A tyrosine on a strand of small ribosomal subunit protein uS9, from a Candidatus Dojkabacteria bacterium, lies at the heart of this site, with a second tyrosine and several arginines and lysines around it. The binder is a 93-residue helical miniprotein. Every complex here is a computed model, and every effect on binding is predicted from those models rather than measured.

Target sequence: MAAKKYTYAYGRRKTATATVRLYPEAGVSTINGKPAEEVYVGIAGQKRLVMPLTTAGLNPKDYHFTVQAKGGGVAAQLGAITLGLARCVVNIDAELKKPLKDAGLLTRDPRMVERKKPGMRKARKAEQYSKR

Starting binder: DEEEEEERIREMADDMEFMMEFAEEIMKEMAEKKDDEEEREHMKEQLEKNFEFMLEEMDEAIEKMAEESPEAARQLQEMKNSFEASFEELISQ

A model of the two together, with the target as the first chain:
Amino acid sequence: MAAKKYTYAYGRRKTATATVRLYPEAGVSTINGKPAEEVYVGIAGQKRLVMPLTTAGLNPKDYHFTVQAKGGGVAAQLGAITLGLARCVVNIDAELKKPLKDAGLLTRDPRMVERKKPGMRKARKAEQYSKR
Amino acid sequence: DEEEEEERIREMADDMEFMMEFAEEIMKEMAEKKDDEEEREHMKEQLEKNFEFMLEEMDEAIEKMAEESPEAARQLQEMKNSFEASFEELISQ
Repeated sequence: MAAKKYTYAYGRRKTATATVRLYPEAGVSTINGKPAEEVYVGIAGQKRLVMPLTTAGLNPKDYHFTVQAKGGGVAAQLGAITLGLARCVVNIDAELKKPLKDAGLLTRDPRMVERKKPGMRKARKAEQYSKR
Repeated sequence: DEEEEEERIREMADDMEFMMEFAEEIMKEMAEKKDDEEEREHMKEQLEKNFEFMLEEMDEAIEKMAEESPEAARQLQEMKNSFEASFEELISQ
């Protein structure tokens, strides 16, 4: 079984960092030593936290994870944790990378830099020509 | 945009520093497992996979930057090359 041992990965979101270890056995997931359910209280938060597992088709009940998170606020740390967890899932089986990438779970911040299309360069040149 | 380019380069440098710190912690844990070769090999394989995640992020940043600023893309490429050398040196210990 390829996932017999734990996998680990890191994740970052702004100033938040997370180191995640994912274990292929049921247990209580922790964040900085506290149960994850106490850190991200509520159904929506817990669903986002384990989304990398469910998106990959894994049952969250068969796994637990430990997290060391630093920096940022609770929301930024959640982003760092989910990125790190998604990377842990890819480390179990590389074939799981595609569904996670398509769901946007392997992207740190899609709002960083959007490169203009090559047509944008043509449009800018055509715009200059038209205005002059 | 030049200020924005410099900020992105700085963020990549911070990411590299974090990854090296992360790798150093893993290397210390591997040293504690010197009597368990299977565990050390597993930890090393996992570390190398995390290194590849960082390289992918660098490659994506370089590709996007190349369309706006070939000069900044060259800086990121030099940073990537230096990072690869530093990581390779670390894991060879």

The binder's first two helices cover the target's strand from T7 to R12, and the second also reaches a target helix bearing R87, V90 and N91. Each step mutates the template, meaning the best binder so far, and is compared with it.

Q: What happens when the starting binder receives E29V in helix 1 and E57M in helix 2?

A: Predicted binding is weaker. The glutamates form salt bridges with the target's R21 and R87, which the uncharged replacements only graze. The binder shifts and loses two backbone hydrogen bonds to target Y8, though its D14 gains a salt bridge with target R12. The template stays.

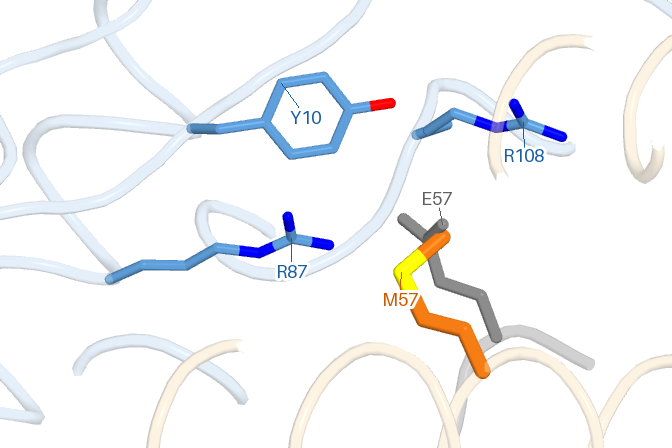
E57M beside target Y10, R87 and R108, with the old side chain gray, the new one orange and target residues blue. Only one of the repeated predictions is pictured each time, with dashes for its possible hydrogen bonds; the text goes by what most predictions agree on, which may be fewer bonds.

Q: How do the neighboring helix 1 mutations D14Y and D15Y fare?

A: They weaken predicted binding and are dropped. Binder Y14, whose predecessor only brushes target R12, rests against target T17. Binder Y15 hydrogen-bonds to the target's R12 and K14 backbone, but lacks the aspartate's salt bridges to R12 and R108. Salt bridges rearrange elsewhere too, yet the lost negative charge is a plausible cost.

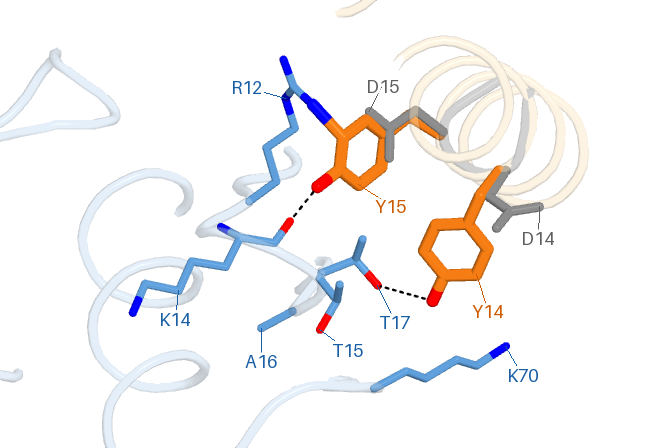
D14Y and D15Y near target R12, K14 and T17, with the old binder laid onto the new pose.

Q: What about E39I with E57K, both in helix 2?

A: Predicted binding is much weaker, so the template stands. The glutamates pair with the target's K5 and R87, and a lysine would face that arginine with like charge. No reliable arrangement of the complex emerges, so this explanation is an inference.

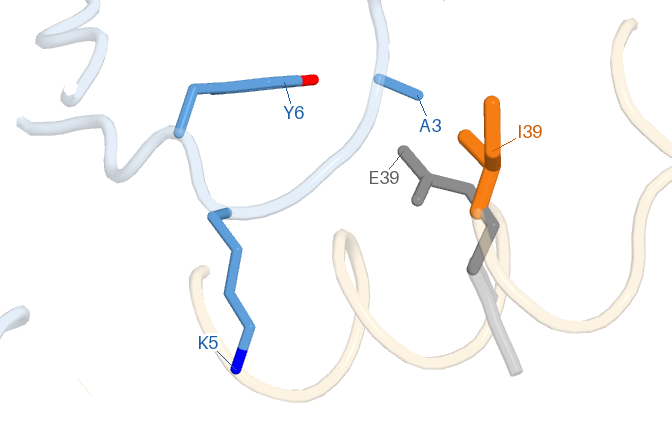
E39I with target A3, K5 and Y6.

Q: Does leucine suit both helices, as F18L and N50L?

A: This pair is predicted to bind far more weakly and is discarded. Binder F18 lies against target Y10, R12 and T17, while binder N50 hydrogen-bonds to the backbone of target Y8 and Y10. Leucine offers neither a flat ring nor an amide. The variant cannot be placed with confidence, and either loss could be responsible.

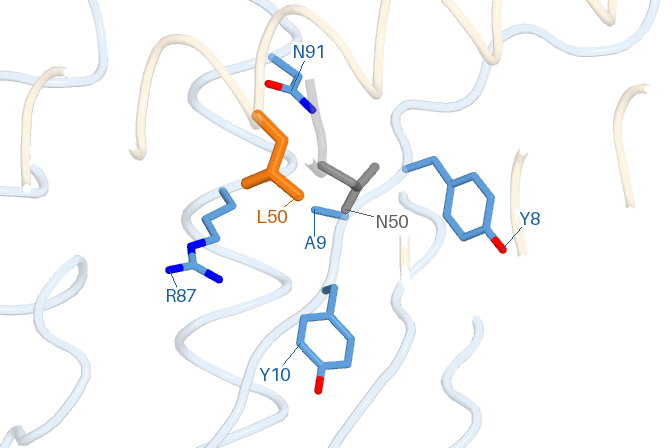
N50L among target Y8, A9, Y10, R87 and N91.

Q: What follows from shortening two helix 2 acids with E56D and E67D?

A: Weaker predicted binding, and no new template. Binder E56 forms a salt bridge with target K97, and binder E67 just reaches target R115. Neither aspartate keeps a lasting contact, suggesting that reach matters as well as charge. Binder N50 also slips off the ring-bearing target residue Y10.

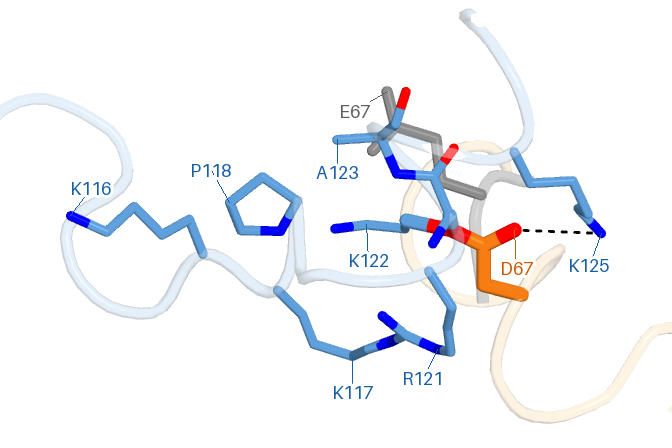
E67D near target K116, K117, R121 and K122.

Q: How does helix 1 take F22Y and E29R?

A: Predicted binding becomes much weaker, and both are rejected. Binder F22 nestles among target Y8, A9, Y10 and T19, where an added hydroxyl may fit poorly. E29R turns the partner of target R21 into a like charge. With no trustworthy model of the complex, both explanations remain tentative.

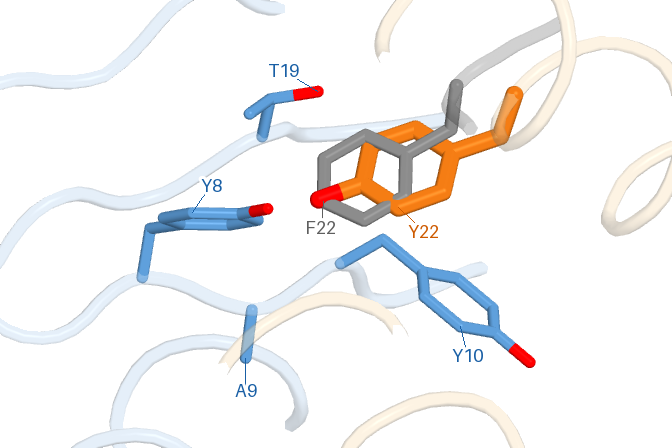
F22Y against target Y8, A9, Y10 and T19.

Q: And E39Q with M43H, a turn apart on helix 2?

A: The pair gives weaker predicted binding and is left behind. Binder H43 keeps the methionine's backbone hydrogen bond to target Y8, but binder Q39 loses the salt bridge to target K5 and merely skims A3. That lost pairing may matter, as may the shift that pulls binder N50 from its packing against target Y10.

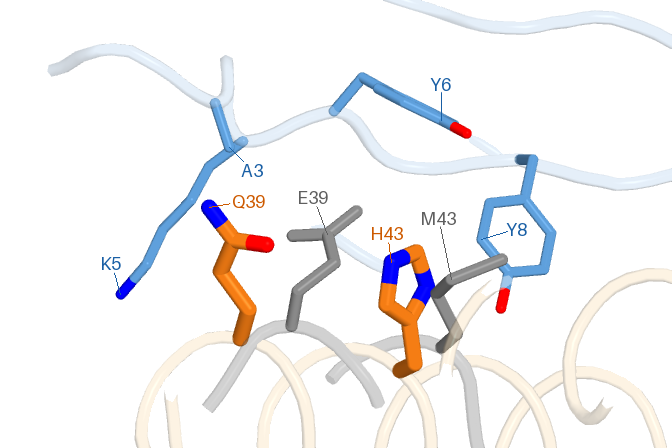
E39Q and M43H with target A3, K5, Y6 and Y8.

Q: What do E39K and E57P do in helix 2?

A: Binding is predicted to be far weaker, leaving the template unchanged. The acids facing target K5 and R87 are gone, and no dependable complex is found. Lysine would be expected to repel K5, while proline, lacking a backbone NH, tends to disrupt a helix.

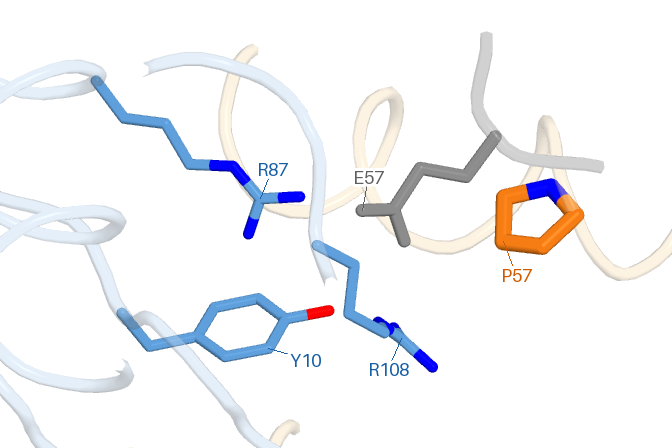
E57P near target Y10, R87 and R108.

Q: What comes of D14L in helix 1 with E57L in helix 2?

A: Predicted binding is stronger, and this becomes the template. Binder L14 settles against target R12, which the aspartate hardly reaches. Binder L57 gives up the salt bridge to target R87 and only grazes R87 and R108. In the shifted complex, binder E11 gains salt bridges with target R12 and R108, plus a backbone hydrogen bond to R12. This fuller grip on R12 may explain the gain, and the R87 salt bridge appears dispensable.

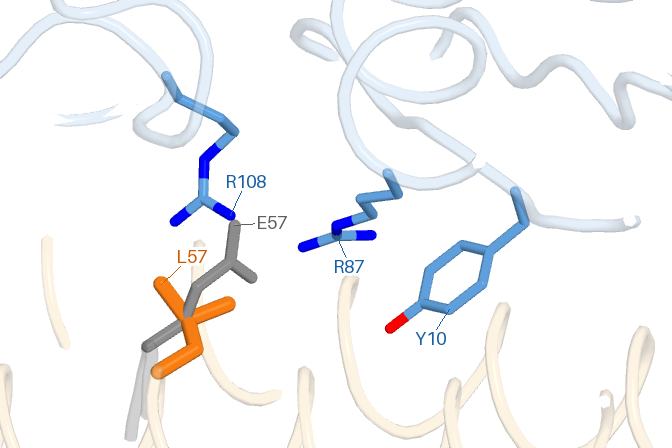
E57L near target Y10, R87 and R108.

Q: How does the new template respond to M19G in helix 1 and H42N in helix 2?

A: With weaker predicted binding, so neither is kept. Glycine nearly abandons the methionine's contact with target Y10. Asparagine preserves the histidine's hydrogen bond to the target Y6 backbone, but not its packing against K5 and Y6. Although new contacts form elsewhere, the smaller residues probably cover the site less well.

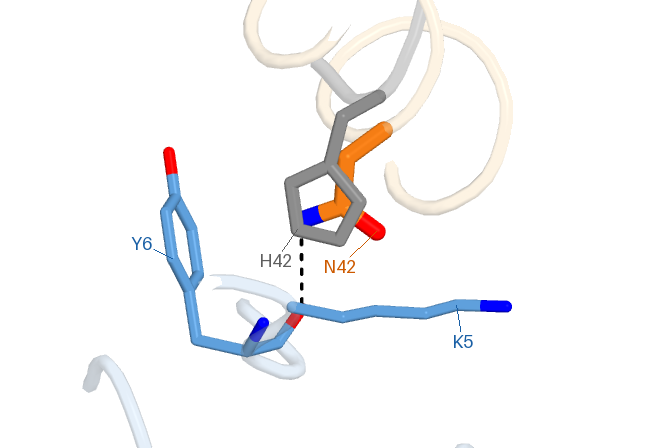
H42N beside target K5 and Y6.

Q: What is the effect of E11W in helix 1 with N50L in helix 2?

A: Predicted binding is much weaker, and the template remains. No credible placement is found. Tryptophan cannot reproduce the glutamate's salt bridges to target R12 and R108, nor leucine the asparagine's hydrogen bonds to the target strand. Both N50L variants fare this way, though each carries another mutation.

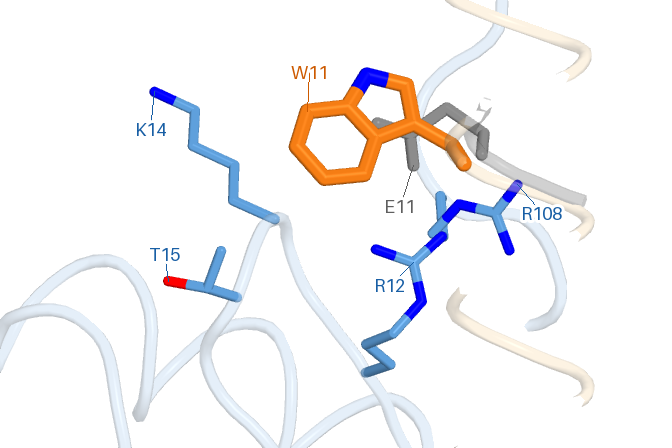
E11W near target R12, K14, T15 and R108, with the variant laid onto the earlier design's pose.

Q: What about E4L and E11G, early in helix 1?

A: These make predicted binding far weaker and are set aside. E4L removes an acid close to target E114, leaving a faint contact with R111. Binder G11 keeps the backbone hydrogen bond to target R12 but loses both salt bridges, and binder E60 parts from target K101. As with tryptophan, the missing charge at position 11 is a likely cost, and glycine may also loosen the helix.

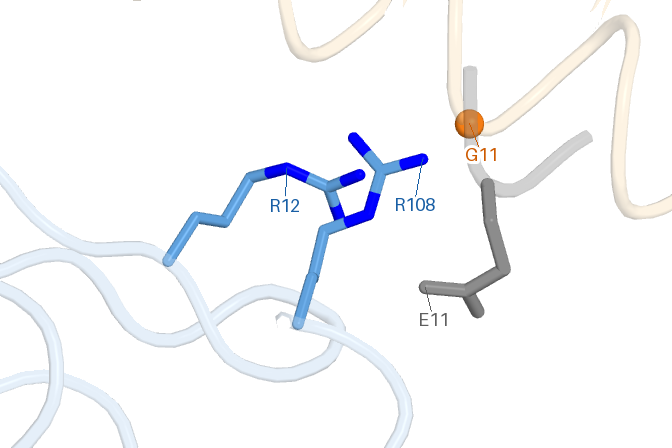
E11G with target R12 and R108.

Q: How do E29K in helix 1 and F53Y in helix 2 compare with the template?

A: Their predicted binding is weaker, so they go no further. Binder K29 hydrogen-bonds to target Y8 but puts positive charge beside R21, in place of a salt bridge. Binder Y53 still lies against target R87 and hydrogen-bonds to the L106 backbone, yet loses the phenylalanine's packing with V90 and N91.

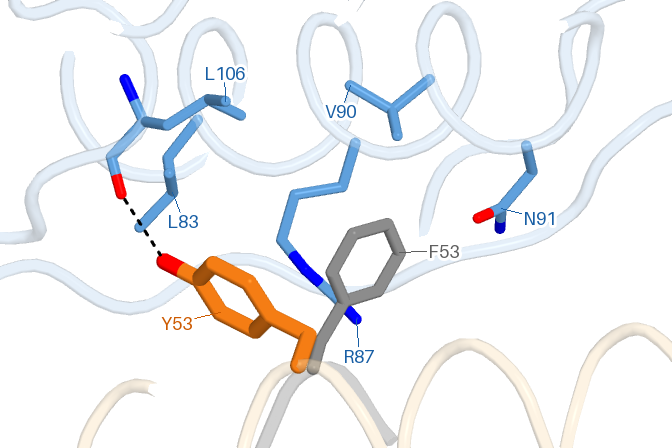
F53Y among target R87, V90, N91 and L106.

Q: What results from F53L in helix 2 and F83V in helix 3?

A: Stronger predicted binding, and both enter the template. Binder L53 keeps contact with target R87 and V90 and exchanges N91 for K97, while binder E60 gains a salt bridge to K97. Leucine may suit this patch better than either ring. Position 83 has no persistent target contact before or after, but an indirect contribution cannot be excluded.

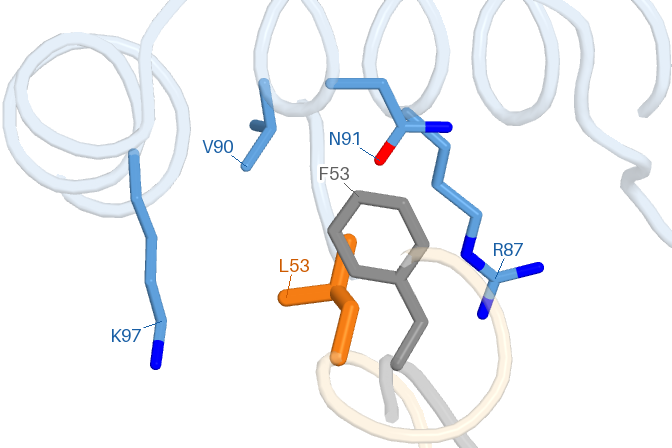
F53L among target R87, V90, N91 and K97.

Q: What do R8Y in helix 1 and A66E in helix 2 bring?

A: Predicted binding grows stronger, and both are carried forward. Binder position 8 trades a glancing contact with target M112 for one with R108, position 66 stays clear of the target, and binder E60 now leans against target K101. These contacts explain little, though a more negative binder may suit this basic target.

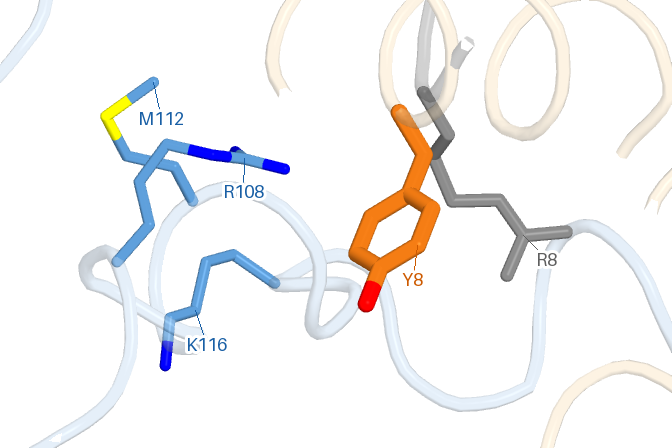
R8Y near target R108, M112 and K116.

Q: What happens with Q77K and E78Q in helix 3?

A: Predicted binding is essentially unchanged, and the template is retained. Neither position holds a contact with the target before or after, which fits the lack of effect.

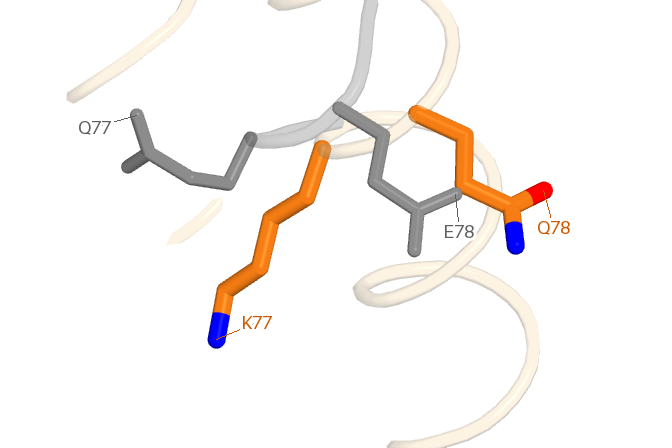
Q77K and E78Q, with no target residue close enough to be drawn.

The best design carries R8Y, D14L, F53L, E57L, A66E and F83V. Its interface is confidently modelled, and its predicted binding is much stronger than that of the starting binder.

Final binder: DEEEEEEYIREMALDMEFMMEFAEEIMKEMAEKKDDEEEREHMKEQLEKNFELMLELMDEAIEKMEEESPEAARQLQEMKNSVEASFEELISQ

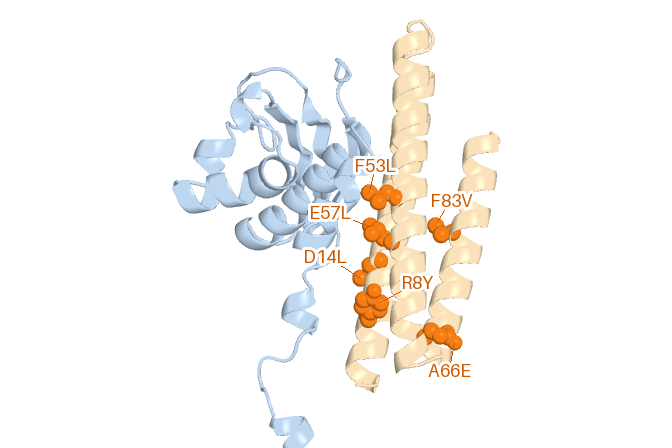
The whole final complex, with the target pale blue, the binder pale orange and side chains that differ from the start as orange spheres.

Since mutations come in pairs, preferences at single positions are inferences. The predictions favor a nonpolar center, with binder F18, M19, F22 and I26 covering the target's Y8 and Y10. Beside it, the polar side chains of binder H42, Q46 and N50 hydrogen-bond to the target backbone at Y6 and Y8. Leucine is favored at binder position 14, against target R12, and at 53, against target R87, V90 and K97, and is accepted at 57.

Around this center, the predictions favor acids that reach the target's positive charges: binder E11 and D15 for R12, E29 for R21, E39 for K5, E56 for K97, and E60 for K97 and K101. They disfavor removing, reversing or shortening these acids, shrinking the central side chains, replacing binder N50 with leucine, and putting glycine or proline into the contacting helices.